How does a binder grip a surface where acidic side chains lie among aromatic and aliphatic ones? Covering nonpolar groups can favor binding, but taking water away from a nearby charge has a cost. That is the problem posed by this site on a YARHG domain-containing protein from an unclassified Clostridium.

Target sequence: MAENTNTQDDYYIFPDSDSRYYTEDELRMCADEELRLGRNEIYARHGYIFGSADLNSYFQSMNWYHGYLTADQFDDSVLNEYERANLDMIKREEEWRK

Starting binder, a nanobody: EVQLVESGGGLVQAGDSLRLSCTASGRLSDFKAAAWFRQAPGKEREFVSVILLYFGSTDYADSVRGRFSISADSAKNTVYLQMNSLKPEDTAVYYCAVTRRYHFGLRSGPNKYAHWGQGTQVTVSS

Predicted starting complex, target first:
Amino acid sequence: MAENTNTQDDYYIFPDSDSRYYTEDELRMCADEELRLGRNEIYARHGYIFGSADLNSYFQSMNWYHGYLTADQFDDSVLNEYERANLDMIKREEEWRK
Amino acid sequence: EVQLVESGGGLVQAGDSLRLSCTASGRLSDFKAAAWFRQAPGKEREFVSVILLYFGSTDYADSVRGRFSISADSAKNTVYLQMNSLKPEDTAVYYCAVTRRYHFGLRSGPNKYAHWGQGTQVTVSS
Repeated sequence: MAENTNTQDDYYIFPDSDSRYYTEDELRMCADEELRLGRNEIYARHGYIFGSADLNSYFQSMNWYHGYLTADQFDDSVLNEYERANLDMIKREEEWRK
Repeated sequence: EVQLVESGGGLVQAGDSLRLSCTASGRLSDFKAAAWFRQAPGKEREFVSVILLYFGSTDYADSVRGRFSISADSAKNTVYLQMNSLKPEDTAVYYCAVTRRYHFGLRSGPNKYAHWGQGTQVTVSS
């Protein structure tokens, strides 16, 4: 299967969300949908299975995605300190834009 | 290699509307995002609007929000920018751009986009 000239990293919105802290200024440069998909991407990288059809279809189109944890099975303890902080920052930015 | 061709620019009066088009030589559905940028004489190229092509979600620079609308027609491989209530400050060369990659911060600047059109001039007289 030809990857469409992209590496796996080309499909991540936030490829380093598990290894550095994002800043408010950086997140303000994201489009609204980048924030929504990128927030959910943090869960998706840990195998989260989405109930909403649109997110489910989006992540299943990604070569890196393997869903194996339903919402009932998912435990936030799999998220590291960077991921937790970044989720919080992304959620705050999304809320500010409402 | 994709080519993008902008059209629809011109000279208009303040308060008028224009619709810009950007036609891609390849499949628009192969891209993650399409955007419009503009460059006024003596200024840096600045972000105007972006559409994330998977969901059709849109975003805008504050200076155009509520006046401009971006859309895409994947059947025609074309991205549009509807510009309403034009002001002299909107005078610029307008460029369309696309990327096959998500790049953190699609509104931050032109370096996030790999493919560009040649531009179309929009001039708004008072």

Numbering is sequential along each chain and follows no antibody scheme. Mutations are always in the binder, and each candidate is compared with the parent sequence, the best design so far. All structures and binding effects here are computed rather than measured, and may be mistaken.

## Candidate 1

Q: Binder Y54, in CDR2, hydrogen-bonds to the backbone of target S57 and Y58 and rests on Y58. Binder Y102, in CDR3, bonds to the target D10 backbone and touches target I13 and Y58. Before I order Y54F/Y102L, does it hurt binding?

A: No, it is predicted to help, and both mutations join the parent sequence. F54 gives up the hydrogen bonds but lies against target S57 and Y58. L102 keeps I13 and Y58 and adds packing and a backbone hydrogen bond with target Y11. Nonpolar groups may suit this patch, though neither mutation can be credited alone.

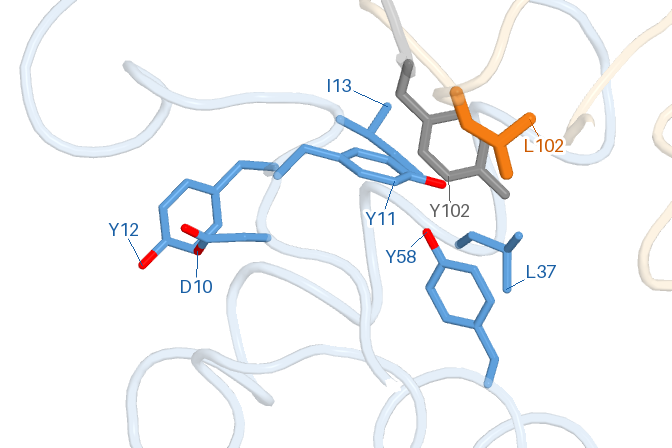
Y102L near target Y11, I13 and Y58, with the old side chain gray, the new one orange and target residues blue. Each close-up shows one of several predicted models, with close polar atoms joined by dashes; the discussion ignores those that don't recur across predictions.

## Candidate 2

Q: In CDR3, binder H103 grazes target I13 and E34, while P110 makes no lasting contact. Would skipping H103Y/P110L mean missing a better binder?

A: Yes, predicted binding improves, and both mutations carry forward. Y103 only brushes the target and L110 stays clear. Binder R107, however, gains a hydrogen bond to the target R28 backbone and a salt bridge with target D32, while losing A31. The benefit may come indirectly, through loop shape.

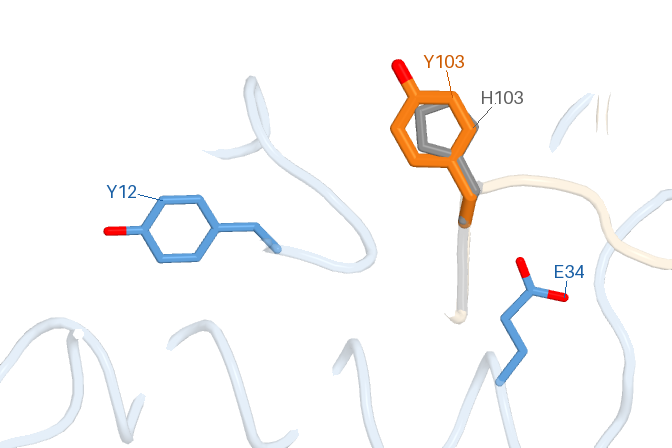
H103Y beside target Y12 and E34.

## Candidate 3

Q: Binder F55, in CDR2, sits against target E33, L37, D54 and Y58. The backbone of G105, in CDR3, hydrogen-bonds to target E34. Does F55H/G105W make the binder stickier?

A: No, it is predicted to be far less sticky, and no reliable complex emerges. Histidine may be too polar for this patch, or tryptophan too bulky for the loop.

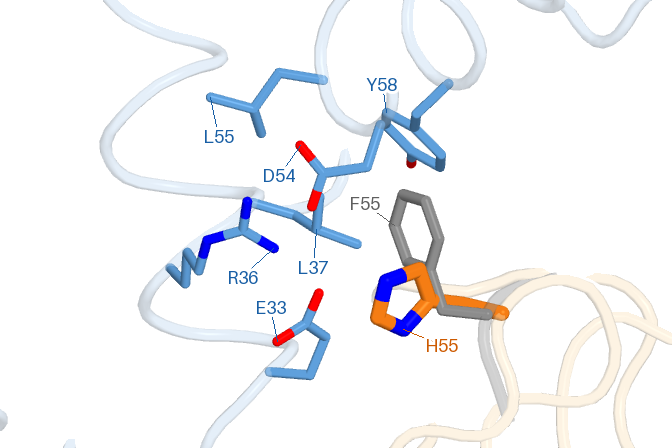
F55H laid onto the parent's pose, near target E33, L37, D54 and Y58.

## Candidate 4

Q: Binder R100, in CDR3, only skims target Y11. What is the binding outcome of R100E?

A: No meaningful shift is predicted, so the parent sequence stays. E100 skims Y11 too, although binder R107 loses its salt bridge with target D32. Position 100 seems too peripheral for its charge to matter much.

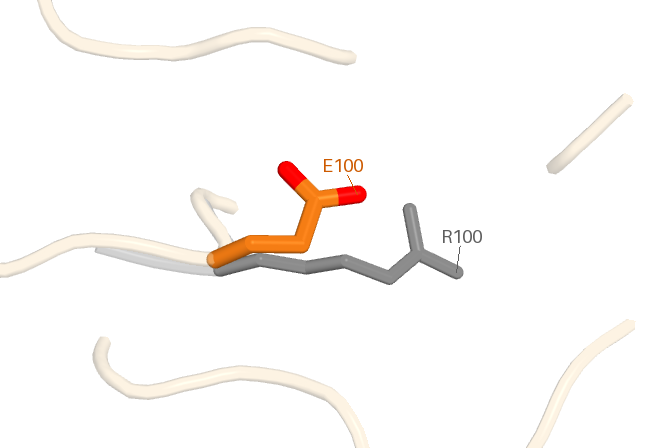
R100E, with no target residue close enough to be drawn.

## Candidate 5

Q: In CDR2, binder S57 touches target E33. Binder D59 touches target A31 and bonds to the backbone of target D32, close to its negative charge. Does S57H/D59E hurt binding?

A: Yes, predicted binding suffers badly. Both positions keep their contacts, and E59 adds a salt bridge with target R97. But binder R107 loses its hold on target R28 and D32 and its packing on M29. The larger side chains may displace CDR3.

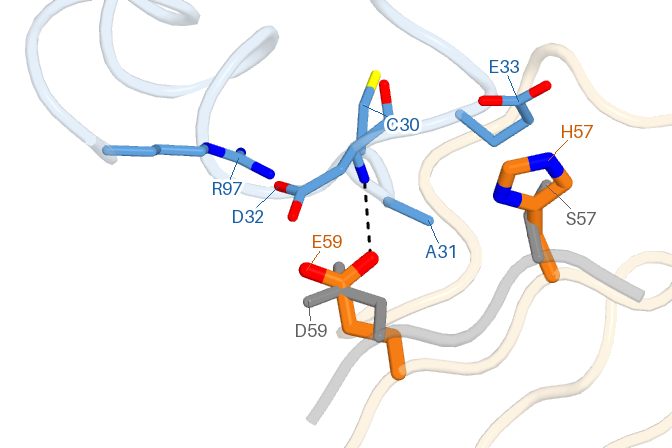
S57H/D59E beside target A31, D32, E33 and R97.

## Candidate 6

Q: In CDR3, binder R101 rests on target Y11. Binder R107 bonds to the backbone of target R28, M29 and C30 and pairs with D32. If I drop R101F/R107K, do I miss a better binder?

A: No, predicted binding declines. F101 finds no stable contact, and binder L102 also lets go of target Y11. K107 keeps the M29 backbone bond but loses the other bonds and the salt bridge. Lysine probably cannot match arginine's spread of hydrogen-bond donors, though either mutation could contribute.

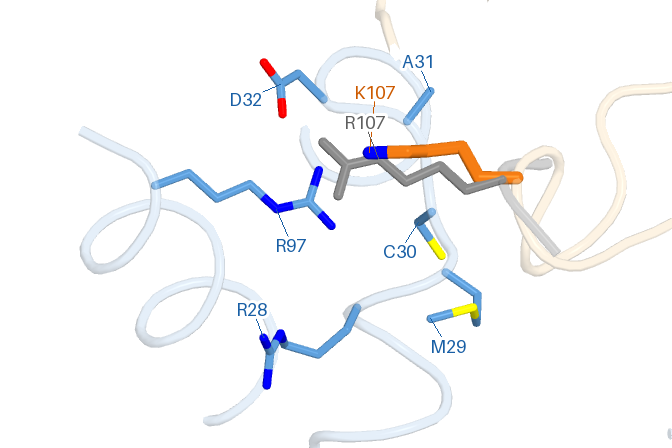
R107K near target R28, M29, C30 and D32.

## Candidate 7

Q: Binder F55 covers target L37 and Y58, between E33 and D54. Does F55G make the binder stickier?

A: No, far less sticky by prediction, with no dependable binding pose. This single mutation shows that F55 matters. Glycine presumably leaves the patch uncovered and may also loosen CDR2.

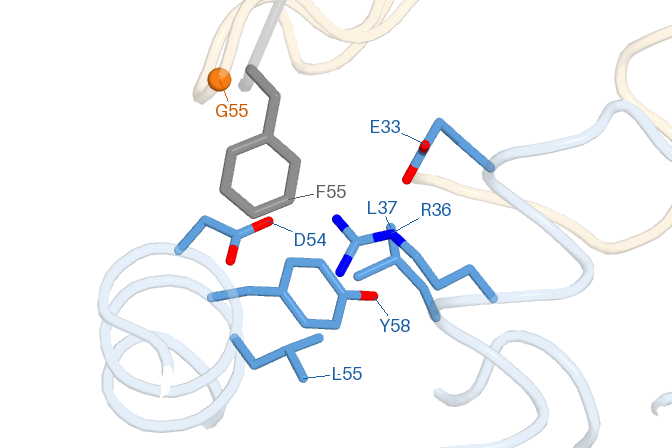
F55G near target E33, L37, D54 and Y58.

## Candidate 8

Q: Binder L102 nestles against target Y11, I13 and Y58, while Y103 brushes target Y12, I13 and E34. What happens to binding with L102F/Y103H?

A: A reduction is predicted. F102 retains only target I13, and H103 merely grazes E34. A rigid ring may fit less well than leucine at 102, but the return to histidine could share the blame.

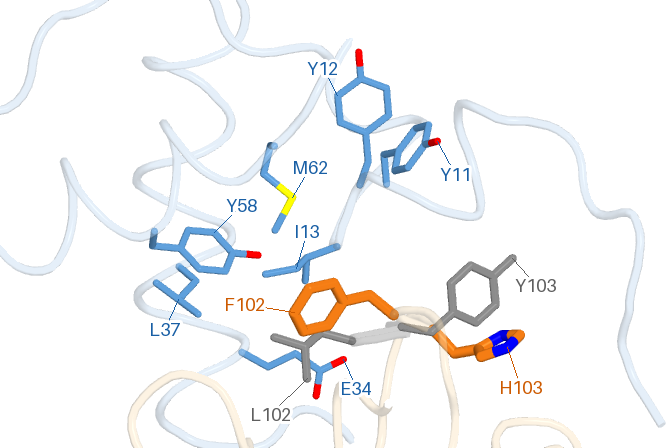
L102F/Y103H near target Y11, I13, E34 and Y58.

## Candidate 9

Q: Binder L52, in CDR2, touches target E33. L106, in CDR3, lies against target E34 and bonds through its backbone to E34 and M29. Before I order L52Y/L106K, does it hurt binding?

A: Yes, the predicted loss is large. Y52 adds target A31, which binder D59 loses along with its bond to target D32. K106 touches only target M29, without either backbone bond. Binder K112 gains a salt bridge with target E34, but this apparently cannot offset the disturbance to both loops.

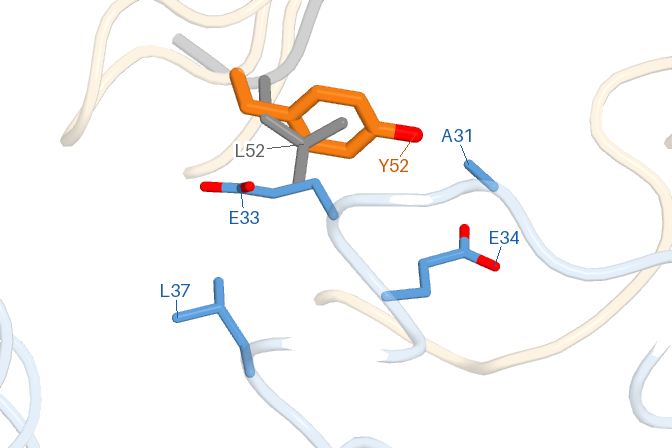
L52Y near target A31, E33 and E34.

## Candidate 10

Q: Binder L102 contacts target Y11, I13 and Y58, and G105 bonds to target E34. Would leaving out L102I/G105T mean missing a better binder?

A: No, predicted binding falls sharply, and the binder finds no convincing pose. Both new side chains branch next to the backbone, which may strain CDR3.

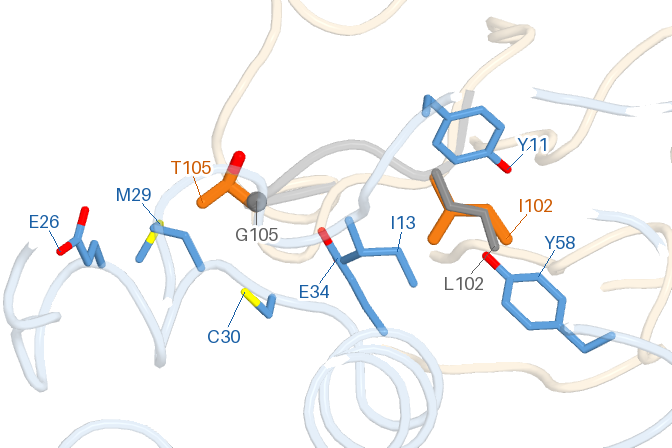
L102I/G105T laid onto the parent's pose, near target Y11, I13, E34 and Y58.

## Candidate 11

Q: In CDR3, binder F104 sits among target F14, Y22, E26, L27 and C30, with a backbone bond to I13. S108 touches target M29. Is F104N/S108A stickier?

A: No, it is expected to be much less sticky, and its placement is uncertain. A small polar asparagine would poorly fill this mostly nonpolar pocket. That is the likelier cause, though S108A is not tested separately.

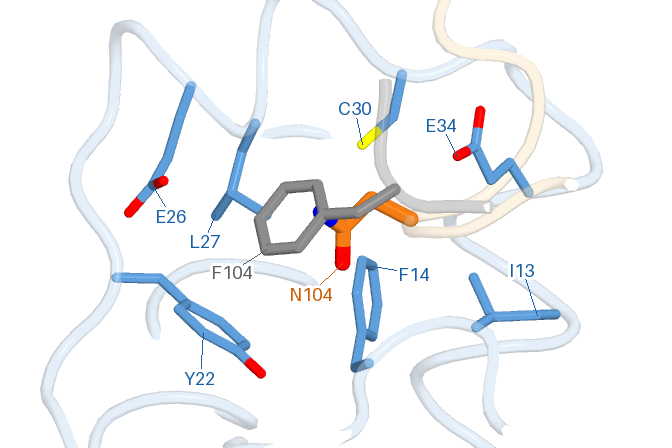
F104N laid onto the parent's pose, near target F14, Y22, L27 and C30.

## Candidate 12

Q: Binder F54 and L102 both lean on target Y58, with F54 also on target S57 and L102 on Y11 and I13. What is the binding outcome of F54L/L102Y?

A: A large predicted reduction, with no trustworthy pose. The starting binder docks with Y102, so suspicion falls on losing the ring at 54, or on the combination.

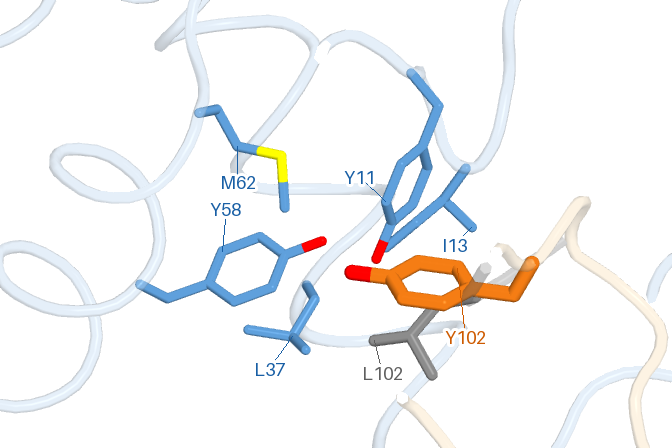
L102Y laid onto the parent's pose, near target Y11, I13 and Y58.

## Candidate 13

Q: Binder Y103 makes only glancing contact with target Y12, I13 and E34. Does Y103F hurt binding?

A: No, it is predicted to help greatly, and F103 enters the parent sequence. It still only grazes target I13 and E34, so the contacts do not explain the gain. Perhaps the hydroxyl was costly to shield from water.

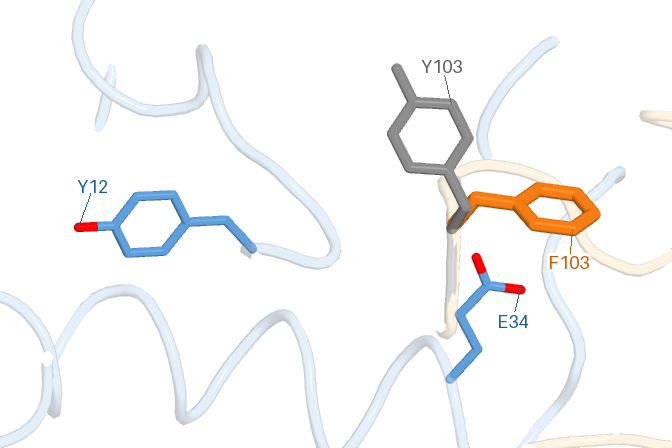
Y103F beside target Y12 and E34.

## Candidate 14

Q: Binder F55 spans target E33, L37, D54 and Y58, while F103 brushes target I13 and E34. If I drop F55L/F103L, do I miss a better binder?

A: No, predicted binding declines steeply. L55 keeps only target L37 and D54, and L103 moves to target P15. Binder F104 also loses target L27. Leucine may be too small to replace the ring at 55, although the change at 103 could matter too.

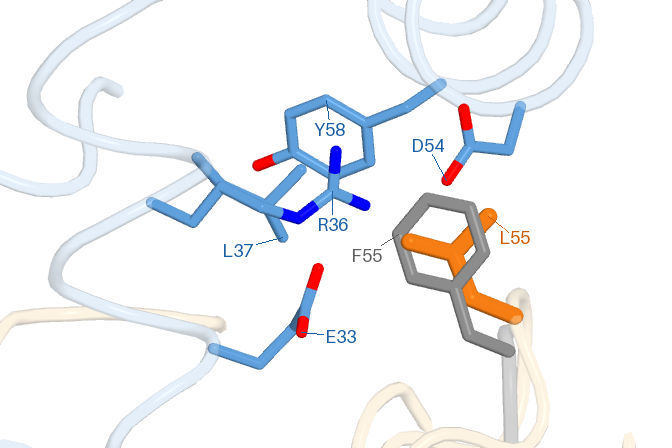
F55L near target E33, L37, D54 and Y58.

## Candidate 15

Q: Binder F104 occupies the pocket lined by target F14, Y22, E26, L27 and C30, and G105 bonds to target E34. Does F104Y/G105Y make the binder stickier?

A: No, far less sticky in the model. Y104 keeps target F14 and Y22 and bonds to R20 and E34, but loses the rest of the pocket. Y105 rests on target M29, and binder L106 loses its backbone bond there. The added bulk probably shifts the loop.

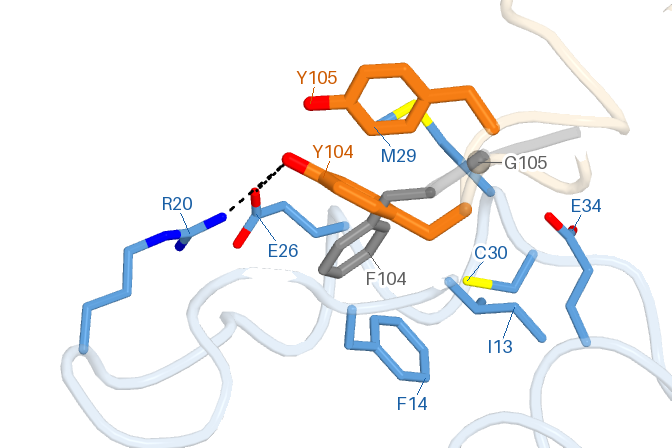
F104Y/G105Y near target F14, R20, M29 and E34.

## Candidate 16

Q: Binder L102 lies against target Y11, I13 and Y58, and L106 bonds to target M29 and E34. How does binding respond to L102R/L106P?

A: With a large predicted reduction and no credible pose. Arginine brings charge to a nonpolar contact, and proline lacks the backbone NH needed to donate a hydrogen bond. Either could be responsible.

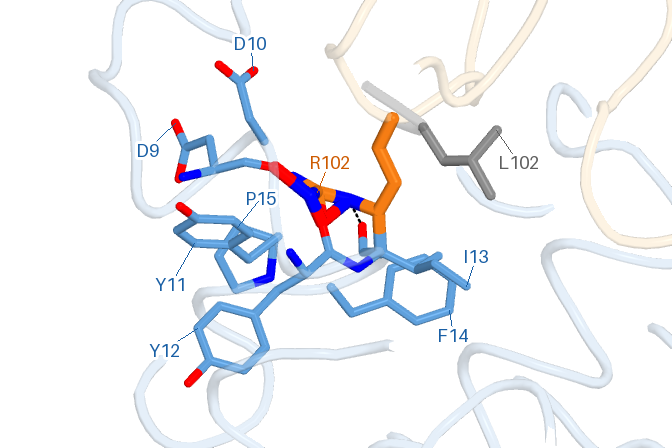
L102R near target D10, Y11 and I13.

## Candidate 17

Q: The side chain of binder L106 rests on target E34. Before I order L106E, does it hurt binding?

A: Yes, predicted binding suffers severely, and no reliable pose is found. Glutamate beside target E34 would be repelled. Since the lysine and proline candidates also fare poorly, albeit with other mutations, losing leucine's nonpolar packing may matter as well.

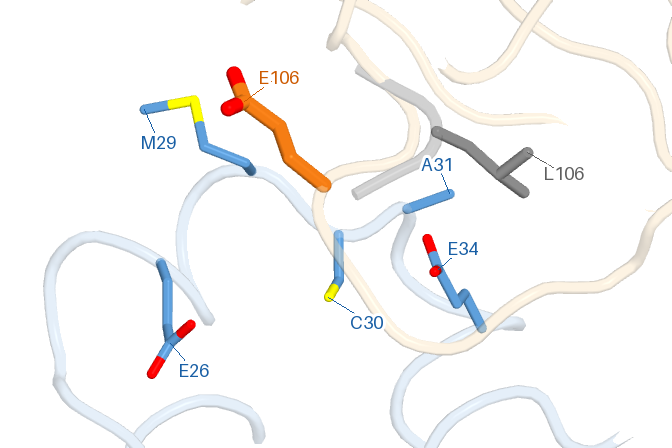
L106E laid onto the parent's pose, near target E26, M29 and E34.

## Candidate 18

Q: Binder L102 touches target Y11, I13 and Y58, and S108 touches target M29. Would passing over L102F/S108T mean missing a better binder?

A: No, predicted binding drops substantially. F102 trades packing on target Y11 for L37, and T108 stays on M29. Binder F55 loses target E33, and F104 loses its backbone bond to target I13. The larger residues may nudge these neighbors out of place.

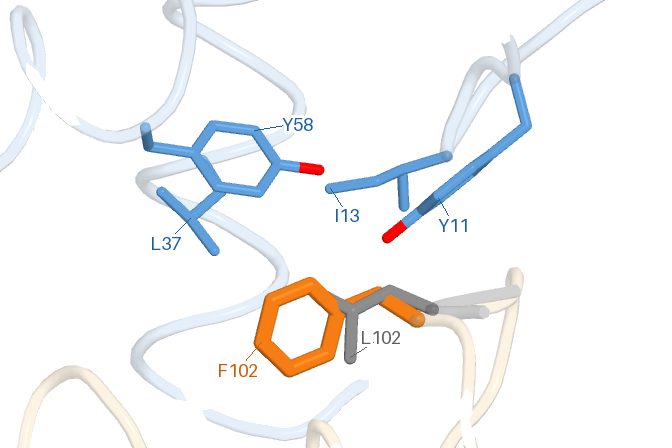
L102F near target Y11, I13, L37 and Y58.

## What the target wants

The best design is candidate 13, which carries Y54F/Y102L/H103F/P110L and is predicted to bind far better than the starting nanobody.

Final sequence: EVQLVESGGGLVQAGDSLRLSCTASGRLSDFKAAAWFRQAPGKEREFVSVILLFFGSTDYADSVRGRFSISADSAKNTVYLQMNSLKPEDTAVYYCAVTRRLFFGLRSGLNKYAHWGQGTQVTVSS

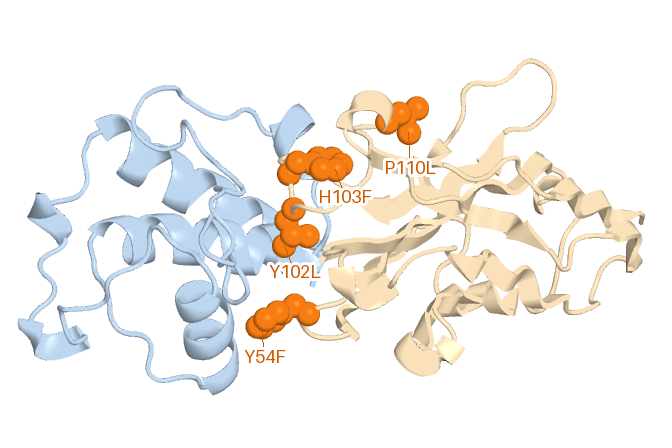
The final complex, with the target pale blue, the binder pale orange and side chains that differ from the start as orange spheres.

The predictions favor nonpolar side chains over two patches. Binder F54, F55 and L102 gather around target Y58, with F55 reaching L37 and L102 reaching Y11 and I13. Binder F104 fills the pocket formed by target F14, Y22, L27 and C30. Phenylalanine also beats tyrosine at binder position 103, despite little direct contact.

The polar contacts appear to need a precisely placed CDR3. The favored arrangement has G105 and L106 bonding through their backbones to target E34, and R107 holding the backbone of target R28 to C30 while pairing with D32. Binder position 100 tolerates a charge reversal.

The clearest things to avoid are removing the ring at binder position 55 and placing an acid at 106. Paired mutations also argue, less directly, against polar groups at 104, any side chain at 105, replacing L102 or R107, and enlarging 52, 57 or 59. In these predictions, a new salt bridge does not make up for disturbed packing and backbone bonds.